Designing a minibinder against a Blastopirellula DUF4347 domain

The surface covered by the binder is a stretch of beta sheet, with a neighboring helix and loops, on a DUF4347 domain-containing protein from Blastopirellula. Hydrophobic side chains lie along the sheet, and several glutamates sit around them. The 74-residue minibinder meets this surface with four strands and a loop. All structures and outcomes here are computed predictions, and real binding may differ.

Target sequence: MSYGQMILLTAADPWDLERLEAHLCADCEAEPEIGMLISSSPEGARFLELQWEDWAIAVVYESGDIVRQESAEIAQSFAEFREDQERIANCSQRIIVMASDDPEMEHFHDFALLIESLEKLPGAVLFDPENETFS

Starting binder sequence: SLEEVLRIAEEIADELEAEARARRARGERLPWWKFYLARVRVDDEVYTLLFKVRGGEIELLIANPDGHFYELRR

Structure prediction before any mutation:
Amino acid sequence: MSYGQMILLTAADPWDLERLEAHLCADCEAEPEIGMLISSSPEGARFLELQWEDWAIAVVYESGDIVRQESAEIAQSFAEFREDQERIANCSQRIIVMASDDPEMEHFHDFALLIESLEKLPGAVLFDPENETFS
Amino acid sequence: SLEEVLRIAEEIADELEAEARARRARGERLPWWKFYLARVRVDDEVYTLLFKVRGGEIELLIANPDGHFYELRR
């Protein structure tokens, strides 16, 4: 069982991985044993890795024209009757959460807590791209 | 070595492509996106592999323990 979630950040205020790390650290005060590491590519792609002994999550921040194009596709295809369709369509920044395999669902609550923390971000809209649903 | 990590990543990518072909052959619709993360241990180092699958196309990022990583597109 691999968990995944997209969070569209529809507010104008820009984010970044360091700001996300600070937010998660403030919310995860009760989980002090999670390792956090920011990884970067030579091409500039970056993600935050949250590490448990036997499990990991990547939190990927993306922004720019490609994100806006894909947000418009999501809005057109899956947000047709939502009041916030236009706000979704114009979104130019997002978070993608990817988790390693969890076949016995030992870490579902850890995933859920992370998503709850990210849901608090201004203008957050949760979209599940595998099931093509908003929450 | 990095060569072994890339070989493992290519094997996983081949499996993901085969799964997508099998689903399509059964008449199933592929999800808009599916994300997958794998951690692989090679020579006592752990590498993180991030797979972003859209319509059967795969984008792969490999992160080594010191925070450098590579992109592989298929």

Each variant is made from the reference, the best design so far, and compared with it. Residues belong to the binder unless marked as the target's.

We begin with V46->I + F69->A. V46, in strand 2, has no steady target contact, while F69, in strand 4, lies against target S39, S40, S41, A45 and F47. In simulations of the complex, this variant is predicted to bind more favorably, and it becomes the reference. A69 touches target S40 and S41 and forms a backbone hydrogen bond with S40, while T48 and L61 now reach target F47. Removing the ring may let the strand settle closer, though the two replacements cannot be credited separately.

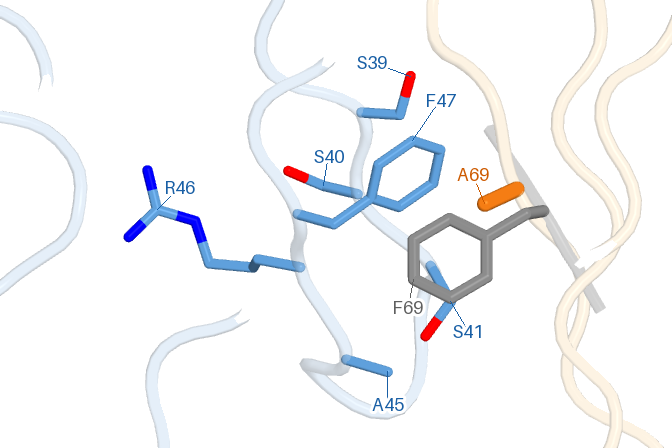
F69->A near target S39, S40, S41, A45 and F47, with the old side chain gray, the new one orange and target residues blue. Throughout, dashed lines are the polar contacts of just the one model drawn; the text follows the consensus of the predictions, so the two can differ.

L61->F changes a strand 3 leucine that rests on target A45 and F47. Our model estimates that it diminishes predicted binding, so L61 stays. F61 touches only target A45, and T48 also loses target F47. A rigid ring probably fits this space less well than a branched aliphatic side chain.

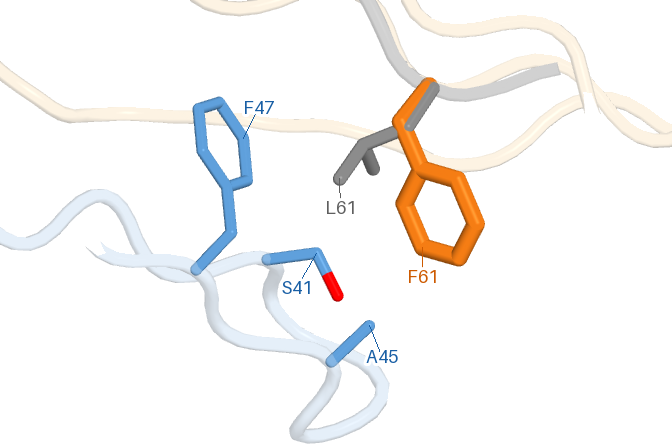
L61->F beside target S41, A45 and F47.

Y36->K replaces a strand 1 tyrosine that only grazes target M98. Carrying it, the predicted complex appears more stable, and the lysine is kept. K36 is just as peripheral, so its own contacts do not explain the gain. Neighboring L37 gains contact with target A56 and I57, which suggests an indirect effect on how the strand sits.

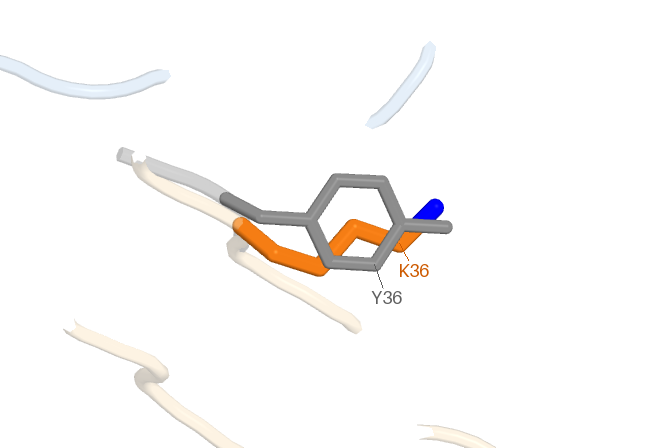
Y36->K, with no target residue close enough to be drawn.

L37->M alters that neighbor, which lies against target A56, I57, A58, M98, A99 and S100. From simulations, the variant is expected to bind more favorably, and it becomes the reference. M37 retains these partners and, in this structure, also reaches target E49. Methionine is longer than leucine and unbranched, so it may follow this largely nonpolar patch more closely.

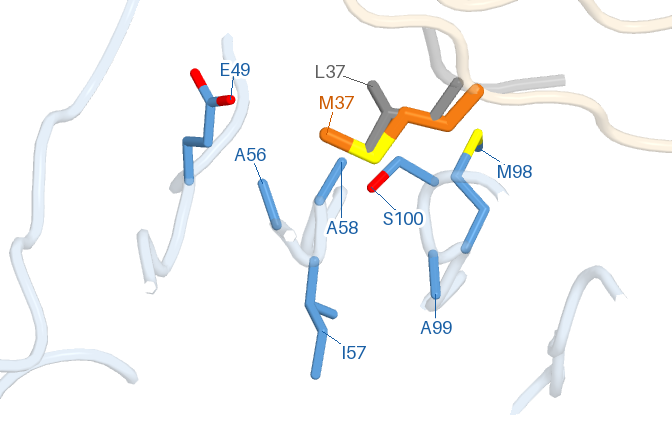
L37->M among target E49, A56, I57, A58, M98, A99 and S100.

L50->M makes the same exchange in strand 2, where leucine contacts target F47, A58 and M98. The model predicts weaker binding, and L50 is retained. M50 keeps target F47 and M98 but loses A58. Leucine's branch probably fills this site better, a reminder that similar hydrophobic residues can suit different spaces.

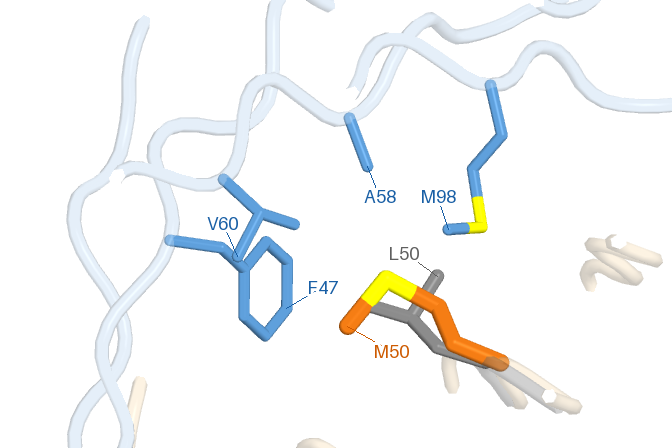
L50->M near target F47, A58, V60 and M98.

R39->H replaces a strand 1 arginine that forms a salt bridge with target E49 and touches target A56 and S100. With histidine, the modelled complex appears about as stable, and the reference is unchanged. H39 hydrogen bonds to target E49, while W32 and W33 gain backbone hydrogen bonds to the target. A polar partner may be enough here, or those distant gains may offset the lost salt bridge.

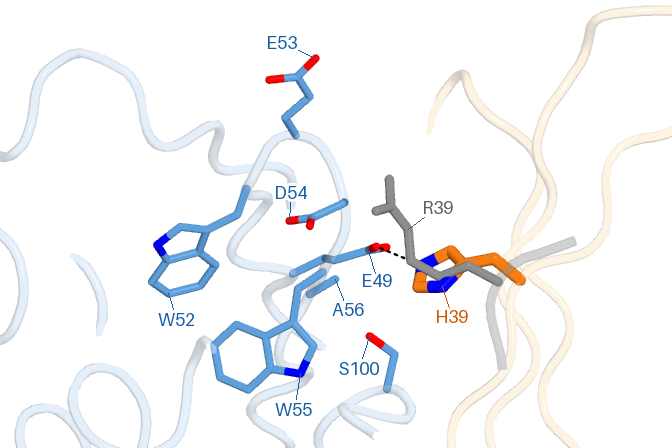
R39->H near target E49, A56 and S100.

W33->L shrinks a loop residue that spreads across target M6, E70, R94, I96 and P129. The simulated variant is predicted to bind more favorably, and leucine is carried forward. L33 touches only target E70, while K52 gains a salt bridge to that same glutamate. Tryptophan may be too bulky for the loop to sit comfortably, despite covering more surface.

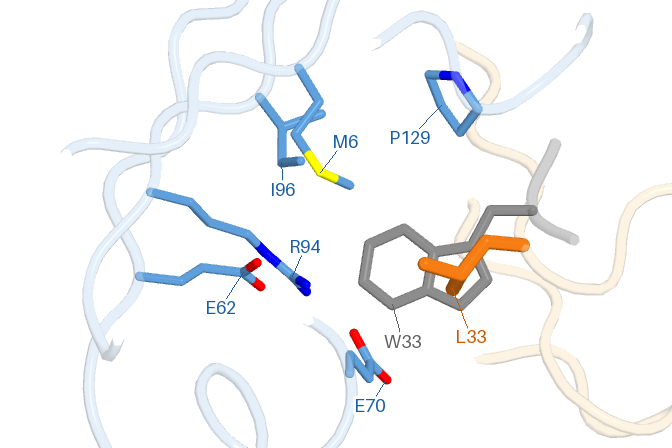
W33->L near target M6, E70, R94, I96 and P129.

L30->F + G67->S changes a loop leucine that brushes target E132 and a strand 4 glycine whose backbone hydrogen bonds to target S40. Our model predicts that the pair diminishes binding, so neither is kept. Neither new residue has a steady target contact, and A69 and E71 lose their hydrogen bonds to target S40 and S41. A side chain at position 67 may disturb the strand pairing, although F30 could contribute.

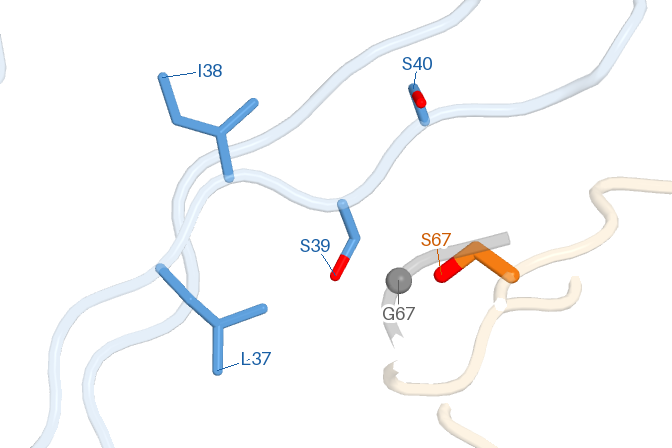
G67->S beside target L37, I38, S39 and S40.

L61->A + A63->Y + E71->I changes strands 3 and 4. L61 contacts target A45 and F47, and A63 contacts target F47. E71 hydrogen bonds to target S41 and touches target A45 and the like-charged E43. The predicted complex appears less stable, and the reference stands. Y63 still meets target F47, but A61 makes no steady contact and I71 only skims target S41. The lost packing and hydrogen bond may outweigh any relief of charge repulsion.

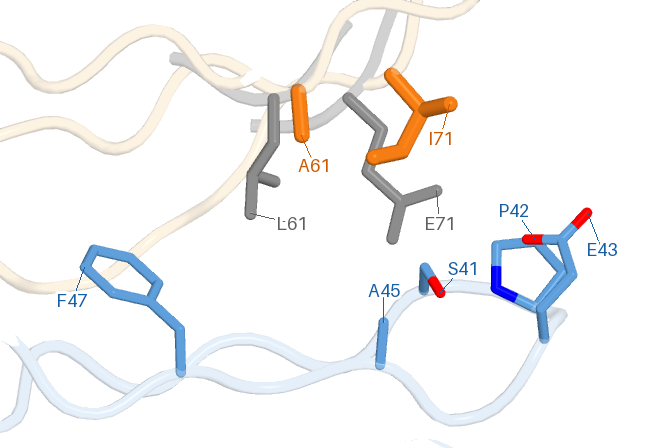
E71->I and L61->A near target S41, E43, A45 and F47.

W32->I + L60->I + P65->R combines three sites. Loop residue W32 lies on E70, E73 and I74 of the target helix, L60 has no steady contact, and P65 grazes target L37. In simulations, this variant is predicted to bind more favorably, and all three replacements enter the reference. I32 contacts target E73, I74 and F78 and hydrogen bonds to target E132 through the backbone, while I60 and R65 remain peripheral. A compact hydrophobic residue may nestle better against the helix, but its contribution is not isolated.

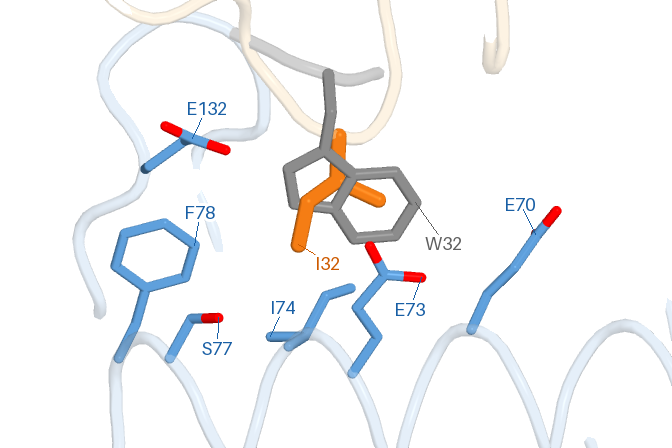
W32->I near target E70, E73, I74, F78 and E132.

L33->V shortens the leucine resting on target E70. The model estimates essentially no change in predicted binding, and L33 remains. V33 keeps that contact, although F35 loses target M6 and P129. Position 33 seems to tolerate a smaller hydrophobic side chain.

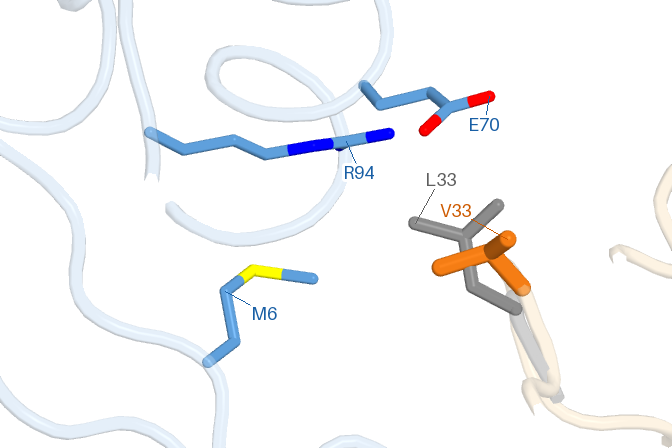
L33->V near target M6, E70 and R94.

P31->R + M37->L + H68->T replaces a loop proline against target E132, the methionine spanning target A56 to A58 and M98 to S100, and a histidine that brushes target S40. The predicted complex appears far less stable, so the variant is dropped. L37 keeps the methionine's partners and T68 stays peripheral. R31 only grazes target E70 and E73, while I32 and L33 lose contacts. Removing proline may reshape the loop, adding to the cost expected from undoing L37->M.

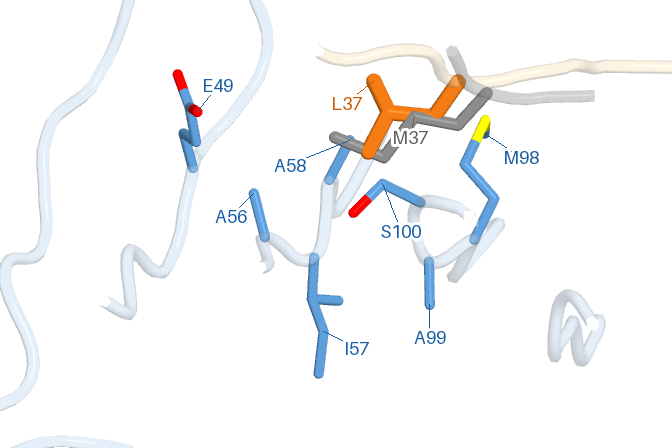
M37->L among target A56, I57, A58, M98, A99 and S100.

L33->F puts a ring in place of the leucine that touches target E70. The simulated variant is expected to bind about as favorably as the reference, which is retained. F33 adds contact with target M6 and I74, but I32 loses target I74. The neighbors appear to trade surface with little net benefit.

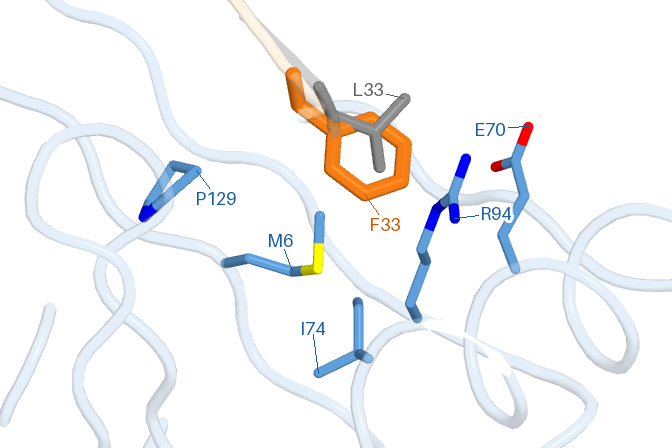
L33->F near target M6, E70 and I74.

L61->Y returns to the leucine on target A45 and F47. Our model predicts that it weakens binding, and leucine stays. Like phenylalanine, Y61 keeps target A45 and loses F47. The repeated pattern suggests that this space suits an aromatic ring poorly.

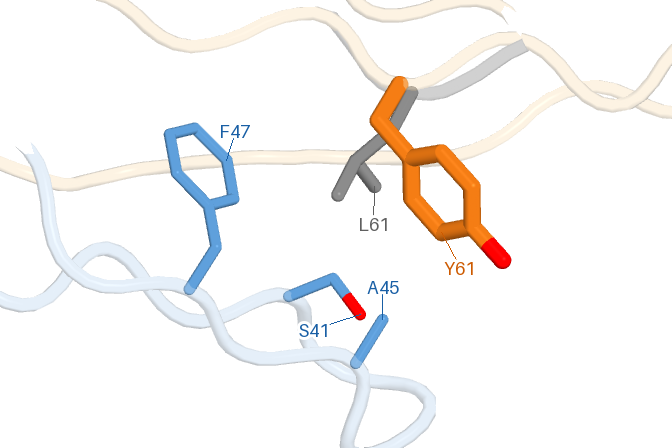
L61->Y beside target S41, A45 and F47.

G67->E replaces the glycine that pairs with the backbone of target S40. Carrying it, the modelled complex appears less stable, so G67 is kept. E67 has no steady target contact, and E71 loses its hold on target S41. Serine also gave up the backbone bond, so glycine's small size or backbone freedom probably allows the close approach.

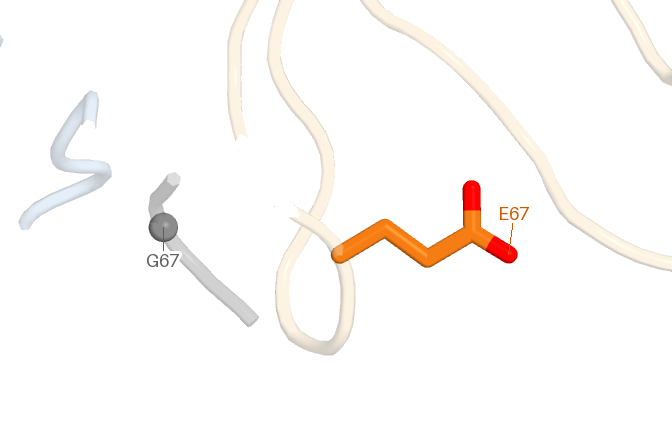
G67->E with the old binder laid onto the new pose and no target residue close enough to be drawn.

K34->P replaces a strand 1 lysine that forms a salt bridge with target E130. In simulations, the variant is predicted to bind far less favorably, and it is set aside. P34 makes no steady contact, and P31 and I32 lose their interactions with target E132. Proline lacks both the charge and a backbone NH, so the cost may combine a missing salt bridge with a distorted strand.

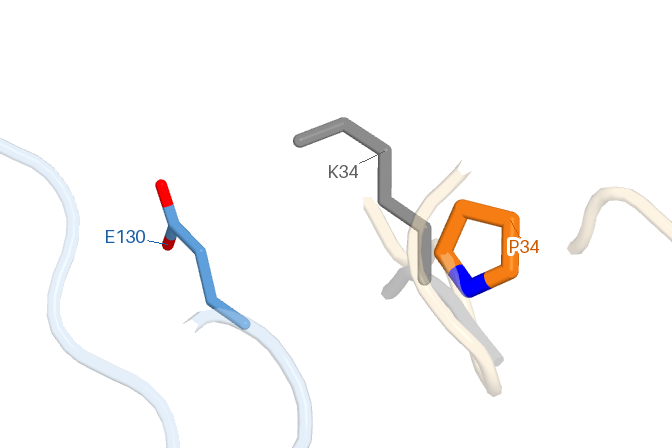
K34->P beside target E130.

F35->I + M37->D changes two hydrophobic residues in strand 1. F35 lies on target M6, I96, M98 and P129, and M37 covers target A56 to A58 and M98 to S100. The model estimates a large drop in predicted binding, and neither is adopted. I35 loses target M6, while D37 retains only target A99 and S100, hydrogen bonding to the latter's backbone. K34 also loses its salt bridge. Putting a charge on this nonpolar patch is probably costly, though the smaller I35 may share responsibility.

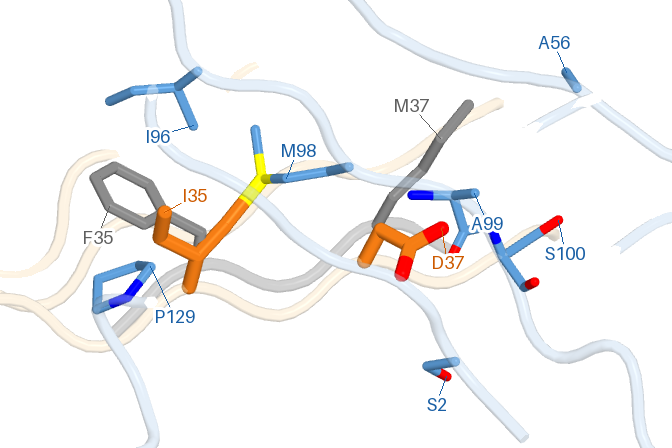
M37->D and F35->I near target A56, I96, M98, A99, S100 and P129.

I32->K + H68->L + E71->F touches both ends of the interface. I32 contacts target E73, I74, F78 and E132, H68 grazes target S40, and E71 hydrogen bonds to target S41 and the backbone of target A45. The predicted complex appears far less stable, and the reference holds. K32 touches only target E73, L68 has no steady contact, and F71 keeps only packing against target A45. The K34 salt bridge disappears too. Both ends seem to loosen, but no single replacement can be blamed.

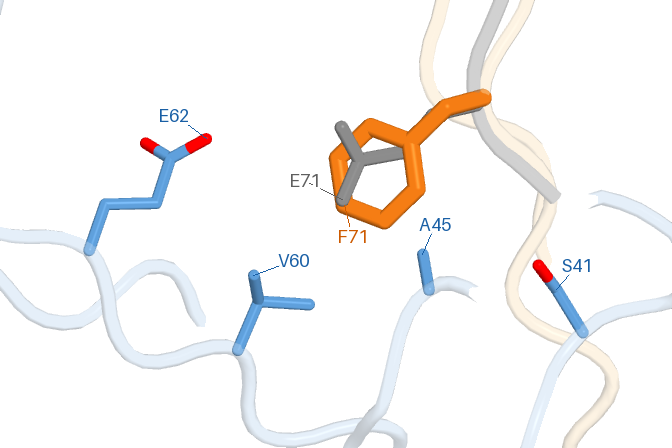
E71->F near target S41, A45, V60 and E62, with the old binder laid onto the new pose.

The best design overall carries W32->I + W33->L + Y36->K + L37->M + V46->I + L60->I + P65->R + F69->A. It is predicted to bind far more favorably than the starting design, with a confidently modelled interface.

Final binder sequence: SLEEVLRIAEEIADELEAEARARRARGERLPILKFKMARVRVDDEIYTLLFKVRGGEIEILIANRDGHAYELRR

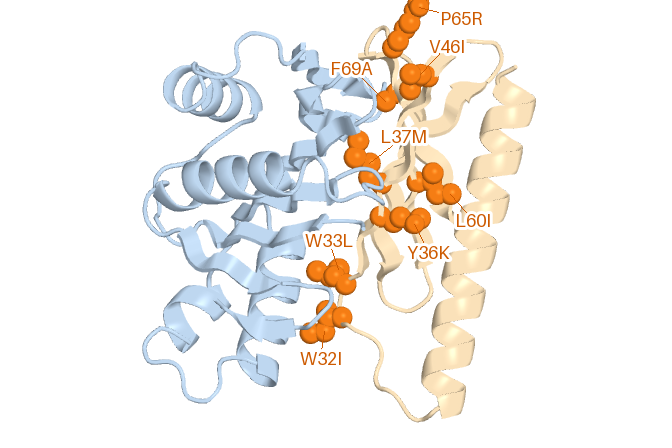
The whole final complex, with the target pale blue, the binder pale orange and side chains that differ from the start as orange spheres.

For this target, the predictions favor a closely fitted hydrophobic center. F35 covers target I96, M98 and P129, methionine at 37 spans the patch around target A58 and M98, and leucines at 50 and 61 flank target F47. In the loop, isoleucine at 32 meets target I74 and F78, while position 33 accepts leucine, valine or phenylalanine, with tryptophan less favored.

Around that center, the favored design offers polar partners: K34 for target E130, arginine or histidine at 39 for target E49, and K52 and R54 for the target's acidic helix. Along strand 4, G67 and a small residue at 69 allow backbone pairing with target S40, and E71 hydrogen bonds to target S41. The predictions argue against rings at 61, methionine at 50, a side chain at 67 and proline at 34. On the weaker evidence of combined replacements, they also discourage charges at 32 or 37, removing P31, and making position 71 hydrophobic.